# Reading a Two-Helix Minibinder Against a PadR C-Terminal Domain

Our target is the transcription regulator PadR C-terminal domain-containing protein from candidate division MSBL1.

Target sequence: MGRTVPTFREEIEDEMDRWREFRKALRKDDREAFDEMMEACKRYSSAGSQAKASSPFQAMVLSILLGQEKRLSRLEEEIGEIRKLLKGD

Starting binder, 66 residues: PSEEEIFRVIASLIQGIKEREIRVKELRRLLAGGEVSEEVIIEELEAIEEVIKDIREKIRELREEL

Predicted starting complex, target first:
């Protein structure tokens, strides 16, 4: 069997290569955020959000946004912990 | 919006979340030390919660643009 349909991981790596020059043009802070976005894509590559994606880019965005939703939920939990301490006074 | 614009918006949201995470940790530390009034902490938490709401709305908008 010769070359066949690439895996999602292979598609992500190809897409990252496509964005290499864009990454280089970003400011330092944005480039660091961009790199975090790419790590999220690798981490969530099997997430269900990819089932609805029509392209590698769309799949990447959905994976990144899933990661940010989880991050916001953790932040809200931390806020809730502080509010409990305030009420315990 | 272009793919580049979408990635730039997302990068900006990530920075906003990072800033709020740092601030929440600092507020917890200040509360434990008694260095800041509880009223100030409550006001800052409310401001952070409004930012979280705005970020979630922007995430919803991004999903609609896909």
């Amino acid at each position: 069997m010769g070359r066949t349909v690439p895996t999602f991981r292979e598609e992500i790596e190809d897409e990252m290569d496509r964005w290499r020059e864009f990454r280089k043009a970003l400011r330092k802070d944005d480039r660091e955020a961009f790199d975090e976005m790419m790590e999220a894509c690798k981490r969530y590559s099997s997430a269900g959000s990819q089932a609805k994606a029509s392209s590698p880019f769309q799949a990447m965005v959905l994976s990144i946004l899933l990661g940010q939703e989880k991050r916001l939920s953790r932040l809200e939990e931390e806020i809730g912990e502080i509010r409990k301490l305030l009420k315990g006074d | 919006p272009s793919e580049e614009e979408i990635f730039r918006v997302i990068a900006s949201l990530i920075q906003g979340i990072k800033e709020r995470e740092i601030r929440v940790k600092e507020l917890r530390r200040l509360l434990a030390g008694g260095e800041v009034s509880e009223e100030v902490i409550i006001e800052e938490l409310e401001a952070i919660e409004e930012v979280i709401k705005d970020i979630r709305e922007k995430i919803r908008e991004l999903r609609e643009e896909l």

The structures are computed models, and every effect on binding described here is a computational estimate, not a laboratory measurement.

## Trial 1: Glu4Arg and Lys18Arg

Two edits on the binder's first helix open the series: Glu4Arg, near its start, and Lys18Arg, further along. Predicted affinity is about the same, so the starting design remains the reference.

At position 4, both side chains pack against the target's Trp19 and Phe22, even though the charge is reversed. At position 18, lysine's salt bridge with the target's Glu36 survives in arginine, but the new side chain also sits near the target's Arg71, a like charge. That drawback may offset any gain, though the pair can't be separated.

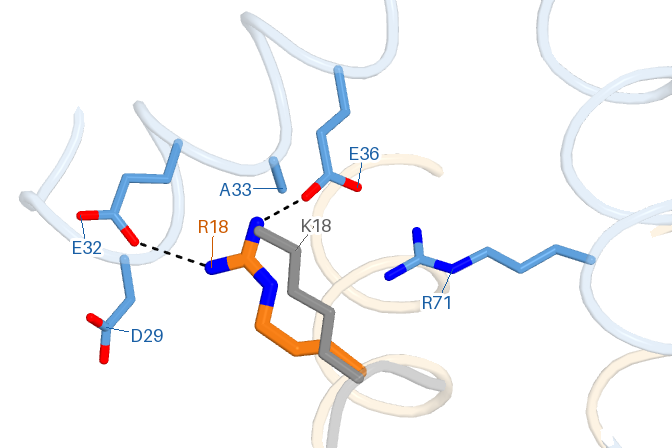
Lys18Arg in trial 1, with the old side chain in gray, the new one in orange, and the target's Asp29, Glu32, Ala33, Glu36 and Arg71 in blue. In every panel, a dashed line is a polar contact in that particular model; the description keeps to bonds found in a majority of the models.

## Trial 2: Phe7Met and Ile14Gln

Next come Phe7Met and Ile14Gln, both on the binder's first helix. Together they are expected to help: predicted affinity is higher, and both edits go into the reference.

Phe7 packs against the target's Trp19, Phe22, Phe34, Met37 and Phe57. Met7 keeps most of that greasy pocket, giving up Met37 and picking up Met60. Ile14 rests on the target's Ala33, Met37 and Gln68. Gln14 still packs on Ala33 and Met37, and adds hydrogen bonds to Glu36 and Gln68. A polar side chain plausibly suits those polar neighbors better than isoleucine does, but the trial doesn't say which edit matters more.

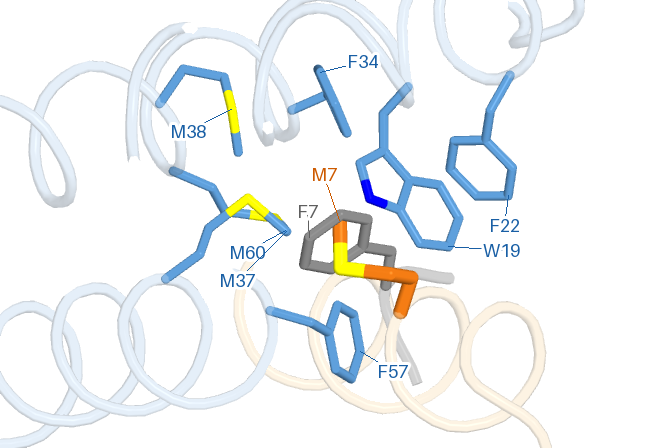
Phe7Met, old side chain gray and new one orange, with the target's Trp19, Phe22, Phe34, Met37, Met38, Phe57 and Met60 in blue.

## Trial 3: Lys18Ala and Arg56Val

Now two charged binder residues are cut back: Lys18Ala on the first helix and Arg56Val on the second. Predicted affinity hardly moves, and the reference stands.

That is surprising on contacts alone. Lys18 loses its salt bridge with the target's Glu36. Arg56 has salt bridges with the target's Glu69 and Glu76, a hydrogen bond to Ser73 and packing on Leu72; Val56 has little more than a graze of Leu72. The contacts don't explain why so much can go at so little predicted cost.

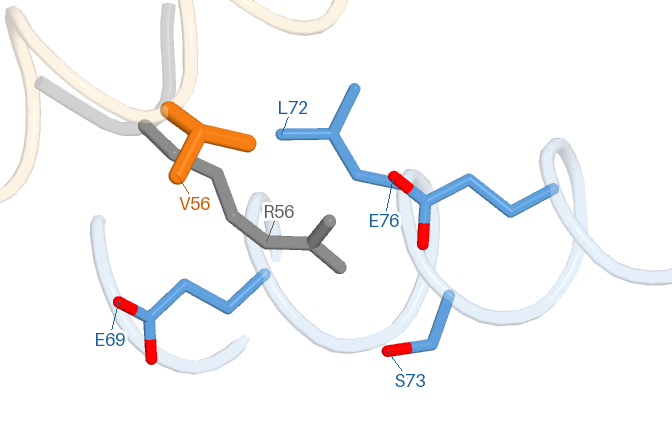
Arg56Val, old side chain gray and new one orange, beside the target's Glu69, Leu72, Ser73 and Glu76 in blue.

## Trial 4: Arg28Lys and Leu66Phe

Arg28Lys falls late in the binder's first helix, and Leu66Phe is at the very end of the chain. The prediction is again level, and neither edit is carried forward.

Lys28 does what Arg28 did: a salt bridge with the target's Glu81 and packing on Ile82. Phe66 also repeats its predecessor, packing on the target's Gln58, Val61 and Leu62 while the binder's backbone keeps a hydrogen bond to Gln58. With charge kept at one site and greasiness at the other, an even result is unsurprising.

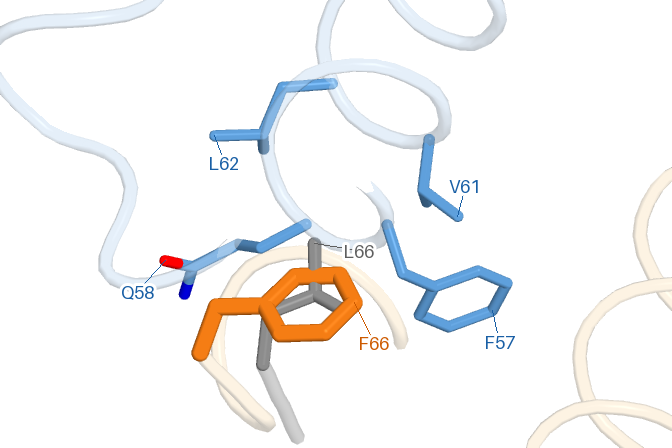
Leu66Phe, old side chain gray and new one orange, with the target's Phe57, Gln58, Val61 and Leu62 in blue.

## Trial 5: Glu21Leu and Ile55Val

Glu21Leu is in the middle of the binder's first helix, and Ile55Val is on its second. This pair is predicted to bind about as well as the reference, which stays put.

Glu21 forms a salt bridge with the target's Arg71 and packs on Leu75. Leu21 gives up the salt bridge and packs on Arg71, Arg74 and Leu75 instead. One inference is that added greasy contact makes up for the lost charge pairing. Val55, one carbon smaller than isoleucine, still packs on the target's Leu72.

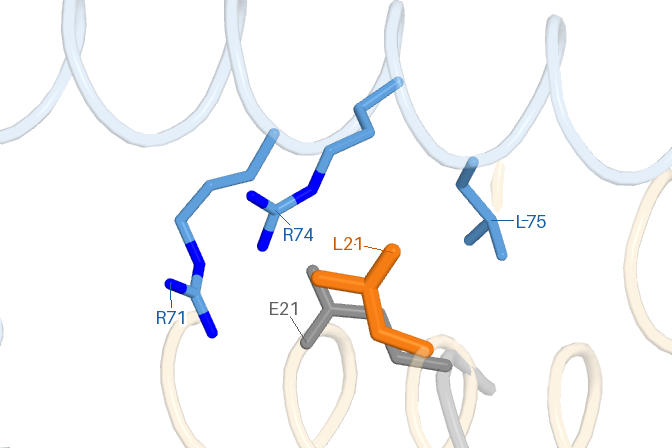
Glu21Leu, old side chain gray and new one orange, facing the target's Arg71, Arg74 and Leu75 in blue.

## Trial 6: Gln14Glu and Glu38Asp

Here position 14 changes again, with Gln14Glu, alongside Glu38Asp at the start of the binder's second helix. The pair is expected to hurt: predicted affinity is lower, and the reference is kept.

Glu14 still packs on the target's Ala33 and Met37, holds its hydrogen bond to Gln68 and even gains a salt bridge with Arg71. But where Gln14 has a hydrogen bond to Glu36, Glu14 brings a second negative charge, a likely cost. Asp38 keeps the old contacts, packing on the target's Leu86 and sitting near the like-charged Asp89. It may still contribute to the drop.

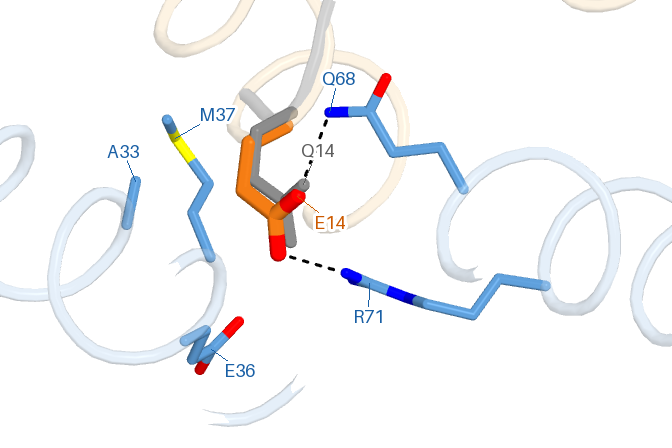
Gln14Glu, old side chain gray and new one orange, with the target's Ala33, Glu36, Met37, Gln68 and Arg71 in blue.

## Trial 7: Glu21Asn and Leu31Met

Both edits are on the binder's first helix: Glu21Asn in the middle and Leu31Met near the end. There is no clear predicted change, so the reference carries on.

Asn21 loses the salt bridge with the target's Arg71 and only brushes Leu75 and Glu78. Met31 keeps Leu31's packing on the target's Leu85 and Leu86 and adds Ile82. Swapping one greasy side chain for another probably costs little, while the loss at position 21 seems to be tolerated, as it was with leucine.

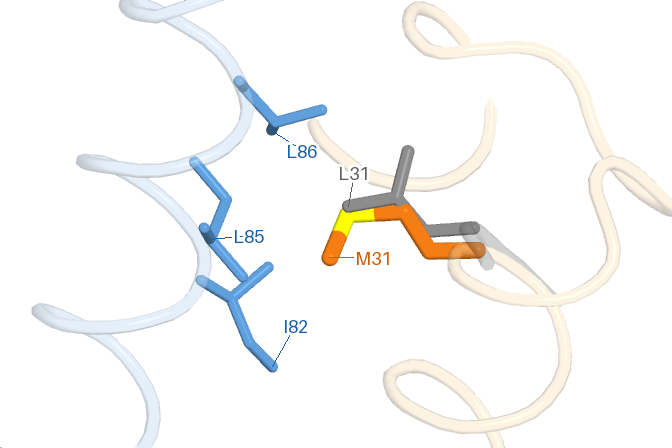
Leu31Met, old side chain gray and new one orange, against the target's Ile82, Leu85 and Leu86 in blue.

## Trial 8: Lys18Arg, Glu46Ser and Ile55Val

Three edits arrive together: Lys18Arg on the binder's first helix, with Glu46Ser and Ile55Val on its second. Predicted affinity is higher, and all three join the reference.

Arg18 now has salt bridges with both Glu32 and Glu36 of the target, a hydrogen bond to the backbone of Asp29, and packing on Glu32, Ala33 and Glu36. Lysine reached only Glu36. Ser46 makes a hydrogen bond to the target's Arg83, which Glu46 scarcely met, and Val55 stays on Leu72. Arginine among acidic residues is a sensible candidate for the gain, but Lys18Arg came out level in trial 1, beside another edit and with isoleucine at position 14. The credit stays shared.

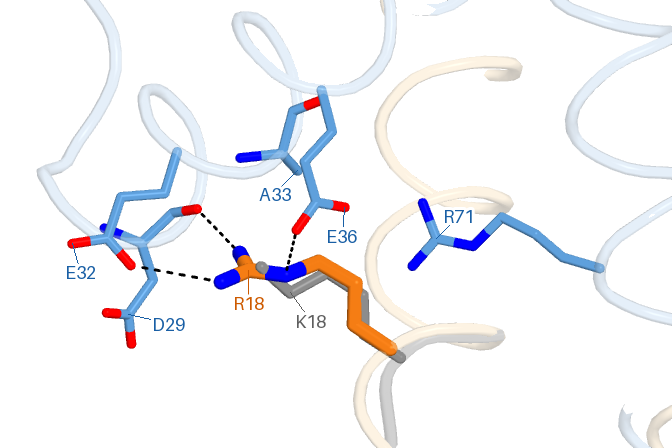
Lys18Arg in trial 8, old side chain gray and new one orange, with the target's Asp29, Glu32, Ala33, Glu36 and Arg71 in blue.

## Trial 9: Ala11Leu and Leu31His

Ala11Leu enlarges a small residue on the binder's first helix, while Leu31His puts a polar ring near that helix's end. This combination is expected to help, and both edits are carried forward.

Ala11 touches only the target's Met37. Leu11 packs on Leu26, Asp30, Ala33, Phe34 and Met37, and nearby Gln15 gains a hydrogen bond to Asp30. There are losses too: Met7 lets go of Phe57 and Met60, and His31 keeps Leu86 but not Leu85. The larger greasy side chain at position 11 is the likelier source of the gain, though the edits weren't tried apart.

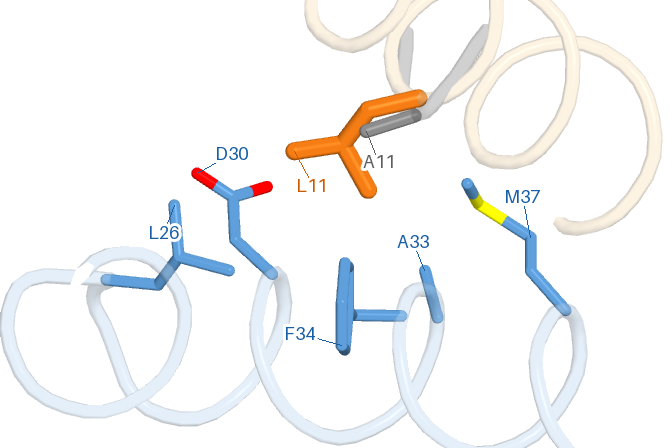
Ala11Leu, old side chain gray and new one orange, among the target's Leu26, Asp30, Ala33, Phe34 and Met37 in blue.

## Trial 10: Ser46Pro and Glu49Met

On the binder's second helix, we have Ser46Pro and Glu49Met. Predicted affinity is about the same, and the reference doesn't change.

Pro46 loses serine's hydrogen bond to the target's Arg83. Met49 gives up a salt bridge with that same arginine, but keeps its packing on Ile79 and adds Glu76. So both polar links to Arg83 go without a clear predicted penalty, perhaps because the packing nearby holds.

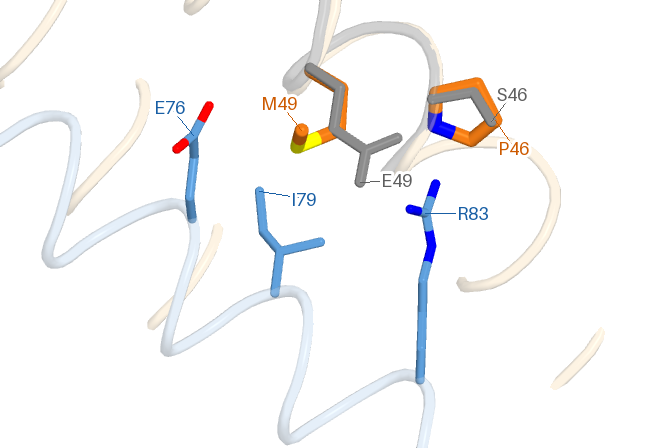
Glu49Met and Ser46Pro, old side chains gray and new ones orange, near the target's Glu76, Ile79 and Arg83 in blue.

## Trial 11: Glu3Ala and Gln14Phe

Glu3Ala is near the start of the binder's first helix, and Gln14Phe puts an aromatic ring at position 14. Predicted affinity is lower, and the reference is retained.

Ala3 still packs on the target's Trp19 and Phe57 but loses Glu3's salt bridge with Arg18. It also relieves a like-charge contact with Glu15. Phe14 packs widely, on Ala33, Glu36, Met37, Gln68 and Arg71, yet has neither of glutamine's hydrogen bonds. Losing polar partners at both sites may outweigh the extra packing; the share of each is unknown.

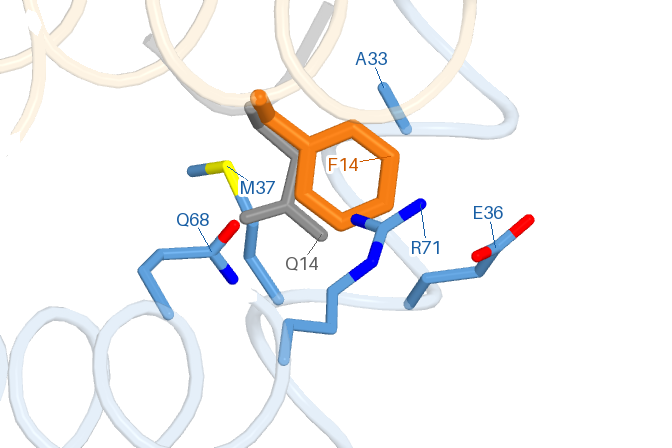
Gln14Phe, old side chain gray and new one orange, with the target's Ala33, Glu36, Met37, Gln68 and Arg71 in blue.

## Trial 12: Glu3Arg and Gln14Arg

The same two positions change again, this time to arginine: Glu3Arg and Gln14Arg. The pair is expected to hurt, so the reference holds.

Arg3 trades a salt bridge with the target's Arg18 for one with its Glu15. Arg14 gains a salt bridge with Glu36, but it also lies near Arg71, a like charge, and no longer packs on Ala33. Its hydrogen bond to Gln68 now comes from the binder's backbone. Crowding positive charge near Arg71 is one plausible cost, with position 3 a possible contributor.

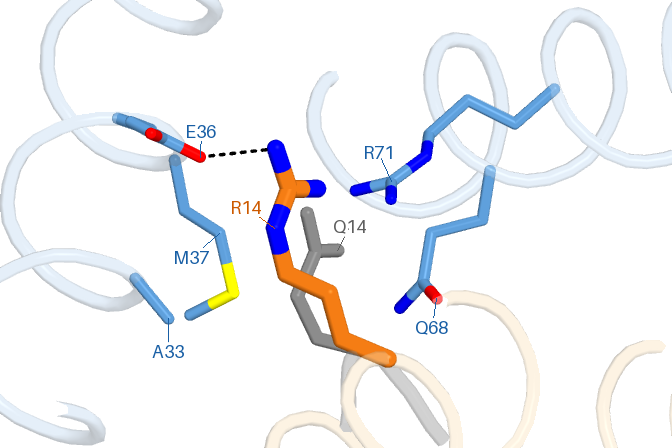
Gln14Arg, old side chain gray and new one orange, with the target's Ala33, Glu36, Met37, Gln68 and Arg71 in blue.

## Trial 13: Ile41Met, Ile42Gln and Leu45Tyr

Three greasy residues on the binder's second helix change at once: Ile41Met, Ile42Gln and Leu45Tyr. The prediction is level with the reference, which remains in place.

Met41 packs on the target's Leu86, which Ile41 barely reaches. Gln42 leaves Leu86 and makes a hydrogen bond to Arg83. Tyr45 keeps Ile79 and Ile82 but drops its packing on Arg83. Contacts are exchanged more than lost, which may be why the total holds steady.

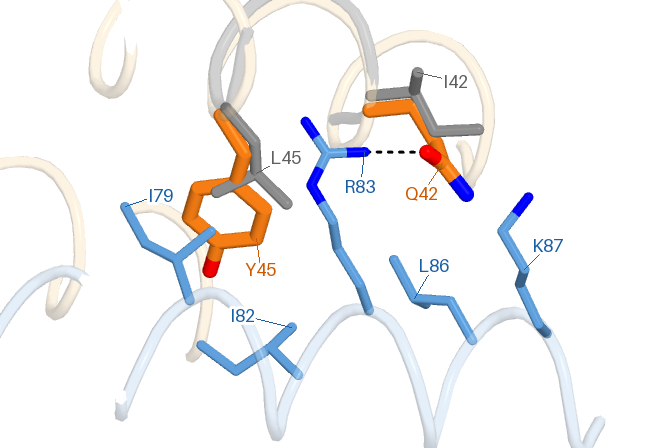
Leu45Tyr and Ile42Gln, old side chains gray and new ones orange, by the target's Ile79, Ile82, Arg83, Leu86 and Lys87 in blue.

## Trial 14: Leu62Arg and Arg63Trp

Near the end of the binder's second helix, Leu62Arg and Arg63Trp swap character between neighbors. No real difference is predicted, and the reference is unchanged.

Arg62 still packs on the target's Leu65, as Leu62 does. Trp63 packs on Leu65 too, and adds Leu62 of the target. This edge seems to accept either a long charged side chain or a greasy one.

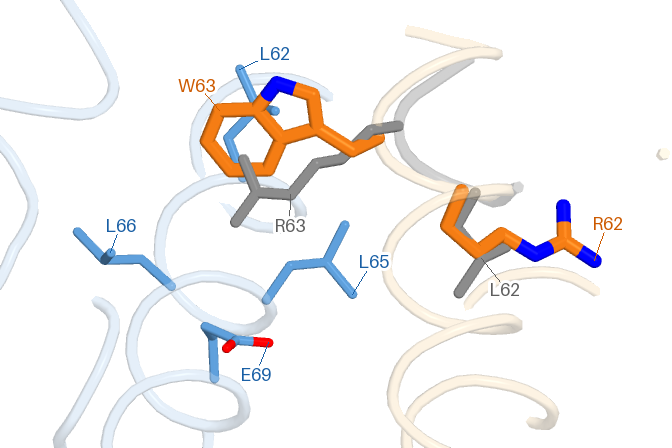
Arg63Trp and Leu62Arg, old side chains gray and new ones orange, around the target's Leu62, Leu65, Leu66 and Glu69 in blue.

## Trial 15: Gln14Thr and Glu38Asn

Position 14 gets a smaller polar residue, Gln14Thr, while Glu38Asn removes a charge at the start of the binder's second helix. Predicted affinity is about the same, and the reference stays.

Thr14 keeps the packing on the target's Ala33 and Met37 and the hydrogen bond to Gln68, losing only the one to Glu36. Asn38 replaces a like-charge contact with Asp89 by a hydrogen bond, and still packs on Leu86. A small loss and a small relief could balance out.

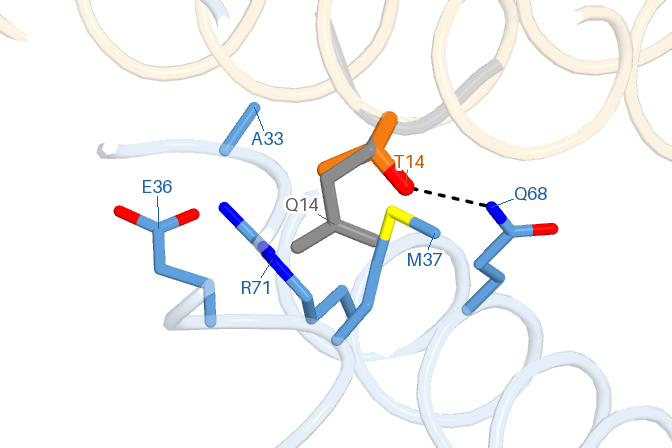
Gln14Thr, old side chain gray and new one orange, with the target's Ala33, Glu36, Met37, Gln68 and Arg71 in blue.

## Trial 16: Arg8Met and Gln14Met

The last pair, Arg8Met and Gln14Met, puts methionine at two places on the binder's first helix. It is predicted to match the reference, not to beat it, so neither edit is kept.

Met8 packs on the target's Phe22 just as Arg8 does. Met14 loses both of glutamine's hydrogen bonds but packs on Ala33, Met37 and Gln68. Flexible, uncharged bulk seems tolerable here, even without those bonds.

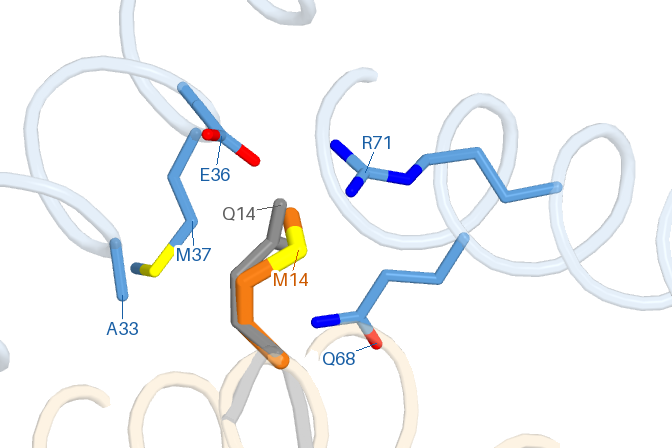
Gln14Met, old side chain gray and new one orange, with the target's Ala33, Glu36, Met37, Gln68 and Arg71 in blue.

## The best design

The overall best is the reference set in trial 9. It carries Phe7Met, Ala11Leu, Ile14Gln, Lys18Arg, Leu31His, Glu46Ser and Ile55Val, and its predicted affinity is far higher than the starting design's.

Best design: PSEEEIMRVILSLQQGIREREIRVKELRRLHAGGEVSEEVIIEELSAIEEVIKDVREKIRELREEL

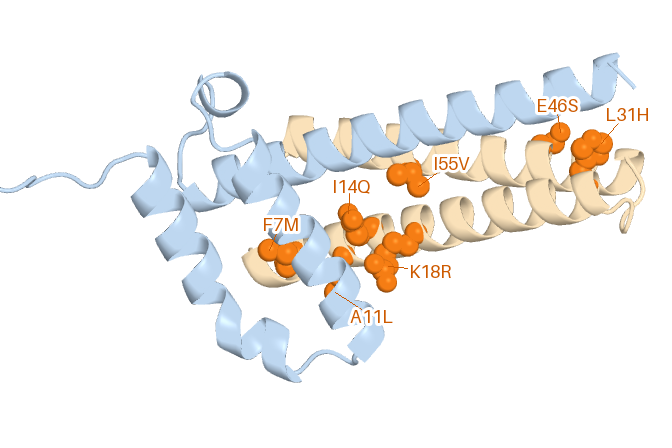
The whole complex, with the target in pale blue, the binder in pale orange, and the side chains that differ from the start as orange spheres.

## What this target wants from a binder

The predictions favor a first helix that is greasy where it meets the target's Trp19, Phe22, Phe34 and Met37. Methionine at position 7 and leucine at 11 fit that description, though each arrived with another edit.

Position 14 is the most closely examined. It lies between the target's Glu36 and Arg71, so either charge meets a like one, and both charged versions came in trials that were predicted to be worse. Glutamine is the favored choice, with threonine and methionine about level. Phenylalanine is best avoided, with some doubt, because Glu3 changed alongside it.

Keep Glu3: both trials that removed its salt bridge with the target's Arg18 lowered predicted affinity, though position 14 changed each time. At position 18, arginine is a reasonable choice facing Glu32 and Glu36, but its benefit isn't isolated, and alanine came out level in trial 3.

The second helix looks more forgiving. It needs enough greasy surface to cover the target's Leu65, Leu72, Ile79 and Leu86, but many substitutions there leave the prediction unchanged, even when salt bridges disappear. The broader lesson is to count contacts with caution: what a side chain sits beside, especially a like charge, can matter as much as how much it touches.